The target was the Co-chaperone DjlA N-terminal domain-containing protein from Myxococcota.

Target sequence: MEEHQEAMVKSLVAVAWADGRMDGEETEVIEALLGAFEIEGDDAEAVREFAKEPKKLEDVPITDLSASDRRLLLQHAVILTFIDGEQSETERKILADLIARLHIPEAEAKSLLEAAEARAKRLLDLL

Starting minibinder: HLTRLQVLDPLFVLAMVNLRKVILTREALKEAGVSKKERQRIISEMKRRNKRDLKAARKELEARL

Predicted starting complex, target first:
Amino acid sequence: MEEHQEAMVKSLVAVAWADGRMDGEETEVIEALLGAFEIEGDDAEAVREFAKEPKKLEDVPITDLSASDRRLLLQHAVILTFIDGEQSETERKILADLIARLHIPEAEAKSLLEAAEARAKRLLDLL
Amino acid sequence: HLTRLQVLDPLFVLAMVNLRKVILTREALKEAGVSKKERQRIISEMKRRNKRDLKAARKELEARL
């Protein structure tokens, strides 16, 4: 598993923990992330072990992400927060904290959020 | 050349759509009163299908690069 791939996956696990997604659905979330990033074997087991304990965004190895990967992370995090079709104030606060930690300029972050939210609603709210 | 993470973005979306389907199906089966054993069987089958679909989608995407 590459360092930037590891950073991306761990960051998404932290987002899932922060928004409460891991309470009762942790196995499904973890396996979906492993599948999305094609992580198998010992690397997959390491991710499962990492995900067993509650995580905060401050625990994330963000320094391993490039500028473009940070923007991808934000877009993925938005999709993840919409998984059950609702986005709470807690989830919005998590996304704002993530943007700050990623050092994404405010105007660009607003544009990315709007596009990612529209995409997530279309793809996940089709039901 | 796109980074590996950029190449995997459509796969991430598919994985999240599949995850939502599993969550919604589990809730619907609980609401309908389906036994825990039968719910587990149905969900396990969905997960296996989702894995195959994701692998097929990856192969198709990589063939276009």

All structures and binding outcomes here were predicted, with no affinity measurements behind them.

## Trial 1: M16S and K47R

With M16S and K47R, the modelled interface deteriorated sharply relative to the starting design, the first template. Binder Met16, in helix 1, had rested against target Ala32, Ile79 and Ile83, while binder Lys47, in helix 2, formed a salt bridge with target Glu28. The variant could not be placed reliably. Since arginine keeps the charge, losing methionine's hydrophobic bulk was the likelier cause, although neither replacement was tested alone.

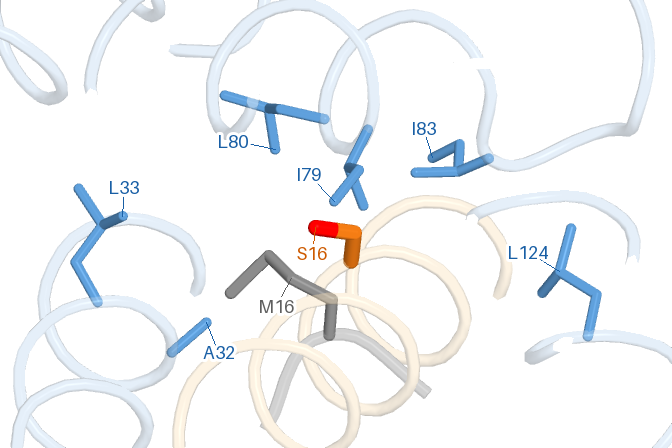
M16S, with the old side chain gray, the new one orange, and target residues including Ala32, Ile79 and Ile83 blue. Dashes in these pictures mark polar contacts in a single prediction; the text goes by what most predictions agree on, which may be fewer bonds.

## Trial 2: E27M

The predicted effect of E27M was neutral, and the template stayed. This helix 1 replacement removed a negative charge near target Glu25, but methionine found no lasting partner. The repulsion apparently cost little.

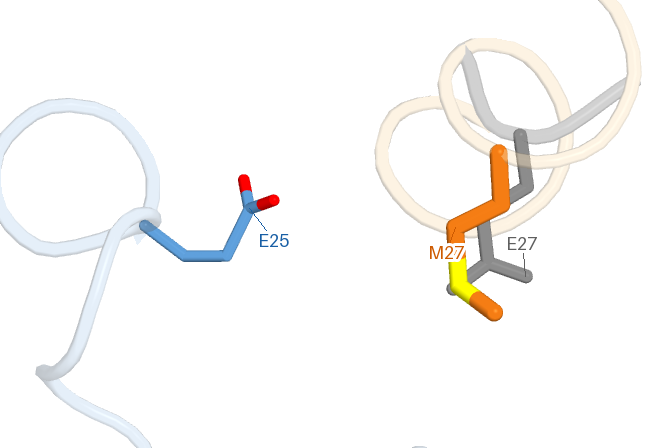
E27M beside target Glu25.

## Trial 3: F12N and A15S

Together, F12N and A15S had a strongly negative predicted effect. In helix 1, binder Phe12 had nestled among target Leu12, Ala36, Phe37, His76 and Ile79, and binder Ala15 had met target Ala36. No dependable binding arrangement remained, plausibly because both polar replacements suited this largely hydrophobic surface poorly.

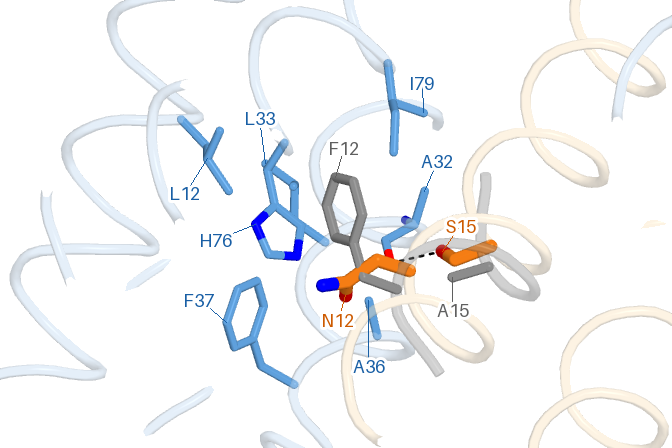
F12N and A15S with target Leu12, Ala36, Phe37, His76 and Ile79.

## Trial 4: F12Y and R26P

The modelled interface deteriorated severely under F12Y and R26P, leaving the binder's position uncertain. Tyrosine added a hydroxyl to the ring that had occupied the target's hydrophobic pocket. Proline removed the charge that binder Arg26 had paired with target Glu28, and may have distorted helix 1. Either replacement could have been responsible.

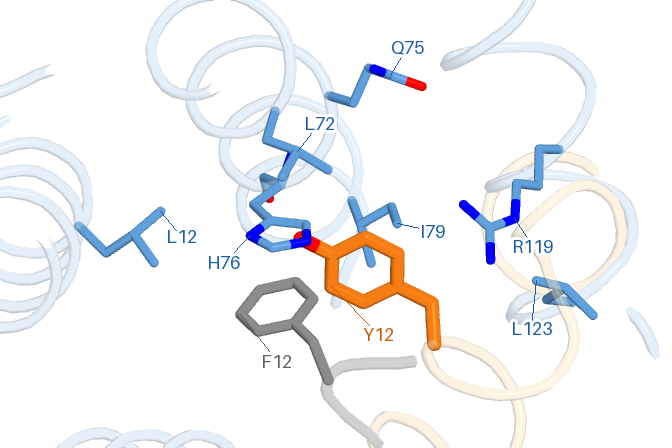
F12Y laid onto the template's pose, with target Leu72, Gln75, His76 and Ile79 among the residues drawn.

## Trial 5: D9N

D9N left the modelled interface about as good as before and was not retained. Binder Asp9, in helix 1, had touched target Leu72, hydrogen-bonded to target His76 and formed a salt bridge with target Arg119. Asparagine instead bonded to the backbone of target Ala36, suggesting that the charge was dispensable when another polar contact was available.

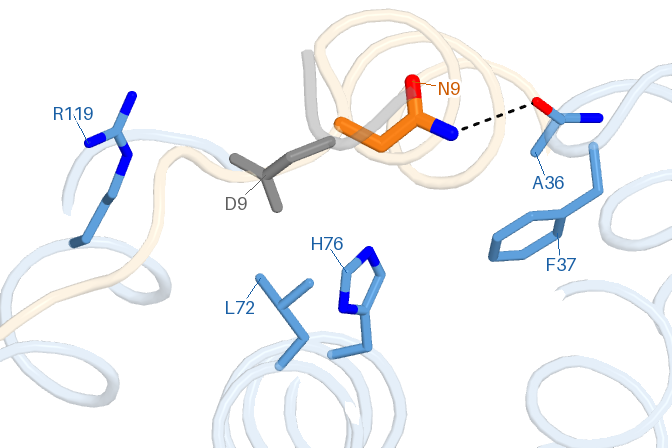
D9N with target Ala36, Leu72, His76 and Arg119.

## Trial 6: F12M and M16W

For F12M with M16W, the predicted effect was strongly negative. Binder Phe12 and Met16 had both leaned on target Ile79 and its neighbours, whereas the variant had no trustworthy placement. Hydrophobicity alone seemed insufficient: methionine lacks a flat ring, and tryptophan may have been too bulky.

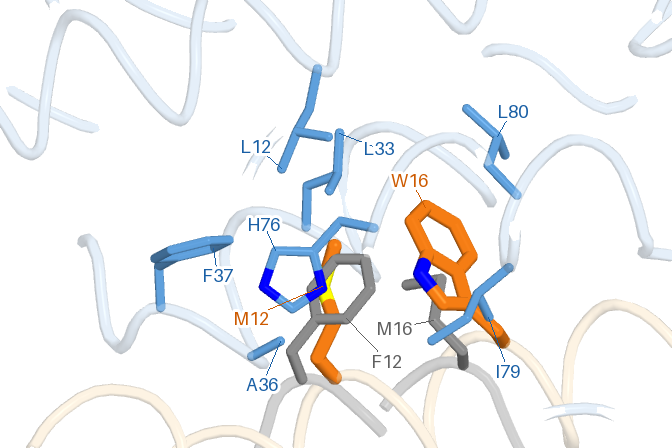
F12M and M16W among target Leu33, Phe37, His76, Ile79 and Leu80.

## Trial 7: F12S and V13Y

Combining F12S and V13Y made the modelled interface deteriorate drastically. No reliable complex emerged. Serine could hardly have filled the space left by binder Phe12, and tyrosine may have crowded target Leu123, which binder Val13 had contacted. Their contributions could not be separated.

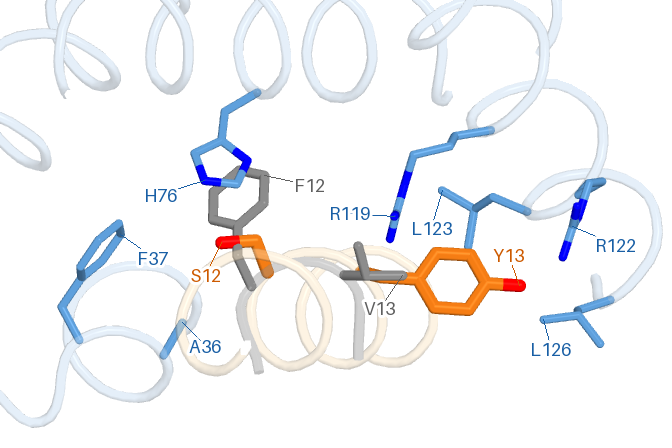
F12S and V13Y near target Phe37, His76, Arg119 and Leu123.

## Trial 8: V17T

V17T made no appreciable predicted difference, so the starting design remained the template. Binder Val17, in helix 1, had only grazed target Leu123 and Leu124, and threonine settled against target Leu127. This peripheral position seemed to tolerate a polar residue of similar size.

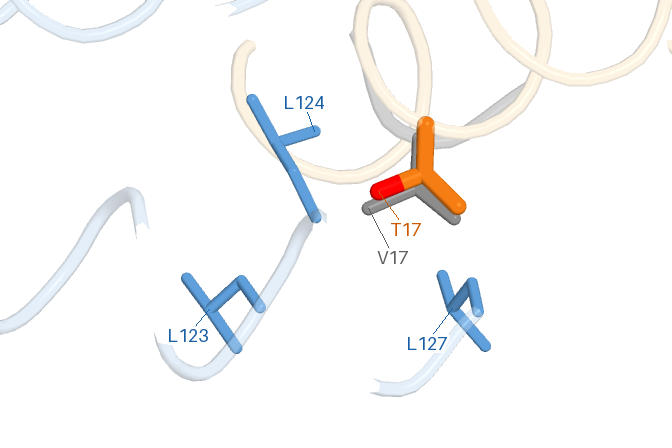
V17T with target Leu123, Leu124 and Leu127.

## Trial 9: L11A and I23R

The modelled interface improved with L11A and I23R, and both helix 1 replacements entered the template. Binder Ile23 had lain against target Glu25. Arginine formed salt bridges with target Glu28 and Asp84 and touched target Ile83, despite approaching the like charge of target Arg21. Binder position 11 only brushed the target before and after. Matching the acidic patch was therefore the likelier explanation, though no variant isolated it.

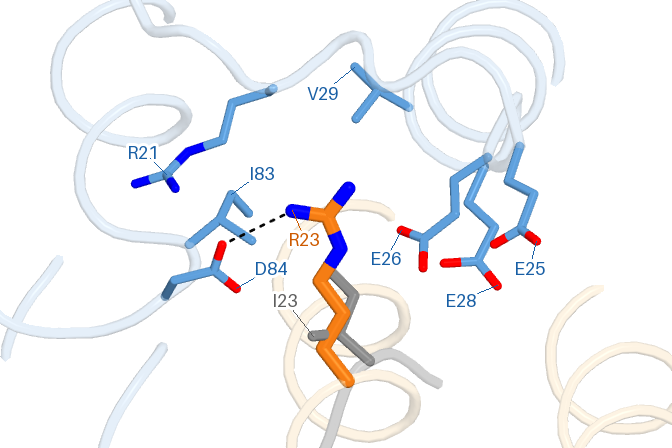
I23R among target Arg21, Glu25, Glu28, Ile83 and Asp84.

## Trial 10: D9H and L54G

Against the new template, D9H with L54G had a negative predicted effect. Histidine gave up binder Asp9's bonds to target His76 and Arg119 for glancing contacts, without the substitute hydrogen bond that asparagine had found. Glycine lost binder Leu54's contact with target Gly35 and may have loosened helix 2. Either loss could have mattered.

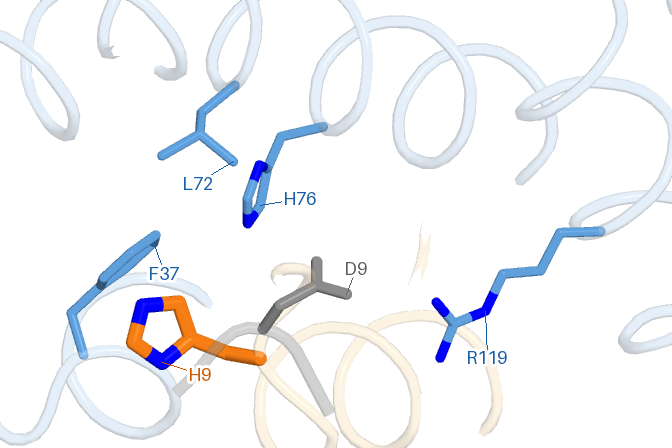
D9H with target Phe37, Leu72, His76 and Arg119.

## Trial 11: A15F

A15F alone caused the modelled interface to deteriorate greatly. Binder Ala15 had sat against target Ala36, and with phenylalanine the binder could no longer be positioned with confidence. The helices probably approached too closely there to admit a ring.

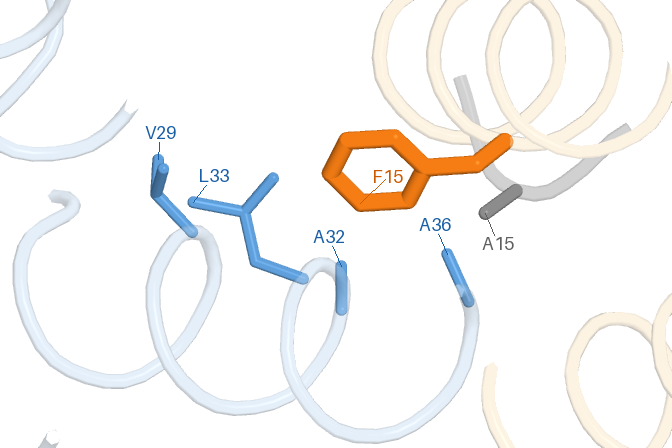
A15F facing target Val29, Ala32, Leu33 and Ala36.

## Trial 12: L14Q and K21R

The predicted effect of L14Q and K21R was positive, and both were carried into the template. Neither helix 1 position engaged the target consistently, before or after, so the contacts did not explain the gain.

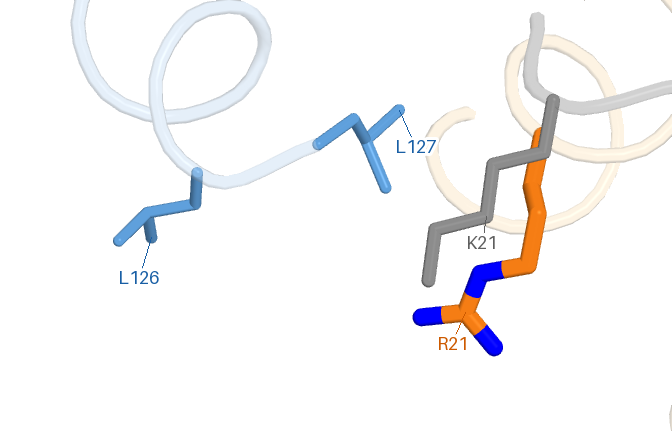
K21R with target Leu126 and Leu127.

## Trial 13: A11F and F12L

When A11F accompanied F12L, the modelled interface deteriorated. Binder Leu12 kept phenylalanine's contacts with target Ala36 and His76 but lost target Leu12, Phe37 and Ile79. The new ring at binder position 11 merely skimmed target Ala36, as alanine had. The pocket was probably underfilled, and a ring next door did not compensate.

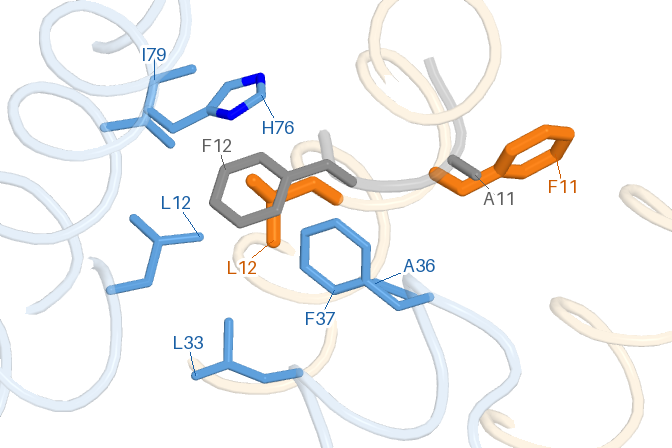
A11F and F12L with target Leu12, Ala36, Phe37, His76 and Ile79.

## Trial 14: R20E and R23H

R20E and R23H produced a large negative predicted effect. In helix 1, binder Arg20 had hydrogen-bonded to the backbone of target Ile83. Glutamate lost that bond and lay against the acidic target Asp84, although it paired with target Arg21. Binder Arg23 had by now bridged target Glu25, Glu28 and Asp84, whereas histidine reached only Glu25, with a hydrogen bond. Removing two positive charges from this acidic region probably outweighed the new contacts.

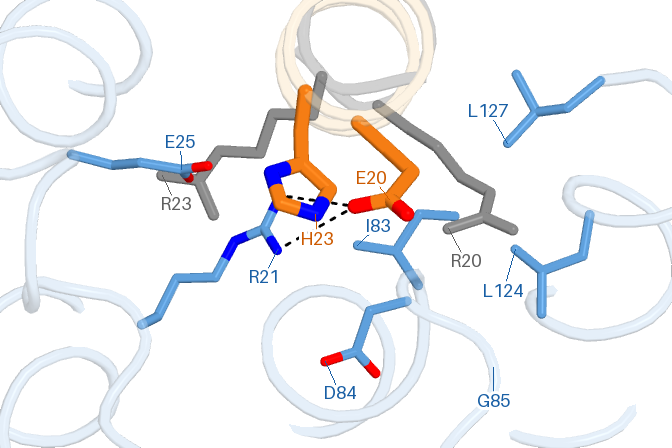
R20E and R23H with target Arg21, Glu25, Ile83 and Asp84.

## Trial 15: E27R

With E27R, the predicted effect was negative and the template stood. Binder Glu27 had no regular partner in this template, while arginine gained a salt bridge to target Asp84. The contacts offered no clear reason for the decline, and an extra salt bridge evidently guaranteed nothing.

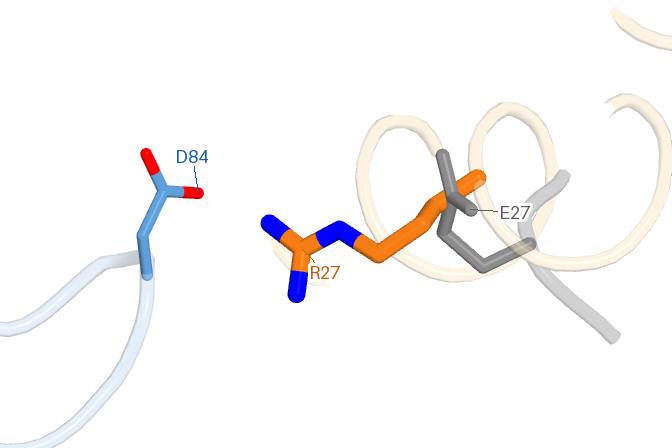
E27R beside target Asp84.

## Trial 16: P10Q

After P10Q, the modelled interface improved greatly, and the replacement was kept. Neither proline nor glutamine at binder position 10 held a contact with the target. Nearby, binder Leu5 moved from target His4, Met8 and Phe37 to target Ser68 and Leu72, while binder Leu8 gained target Phe37. Proline cannot donate a backbone hydrogen bond, so replacing it may have regularized helix 1 and reseated its first turns.

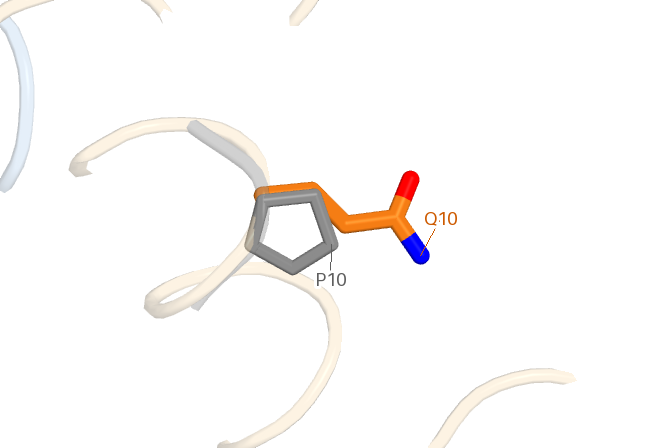
P10Q, with no target residue near enough to be drawn.

## The resulting design

The best design combined P10Q, L11A, L14Q, K21R and I23R, and its modelled interface was confidently placed and greatly improved over the start.

Final sequence: HLTRLQVLDQAFVQAMVNLRRVRLTREALKEAGVSKKERQRIISEMKRRNKRDLKAARKELEARL

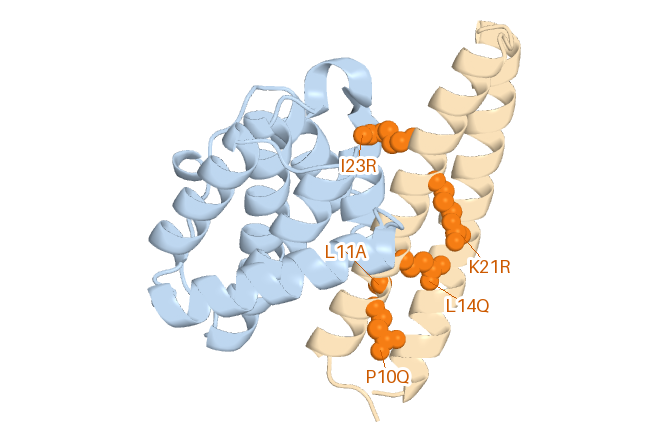
The final complex, with the target pale blue, the binder pale orange and side chains that differ from the start as orange spheres.

## What the predictions favored

The predictions favored a hydrophobic face on binder helix 1. Binder Phe12 lay against target Leu33, Ala36, His76 and Ile79, binder Met16 against target Ile79, Leu80 and Ile83, and binder Leu19 against target Glu28, Val29 and Ile83. Every variant that altered Phe12 or Met16 fared worse, although each carried two replacements. At binder position 15, small alanine was clearly preferred to phenylalanine.

Beside this core, the favored designs presented binder Arg23 to target Glu25, Glu28 and Asp84, and binder Arg20 to the backbone of target Ile83. Binder Arg26, Lys47 and Arg58 supplied further salt bridges. Binder position 9 accepted aspartate or asparagine, and position 17 valine or threonine.

Overall, the predictions favored keeping the core's size and shape, the arginines at binder positions 20 and 23, and glutamine at position 10. They argued against proline within helix 1, polar residues in the core, bulk at position 15 and an added arginine at position 27.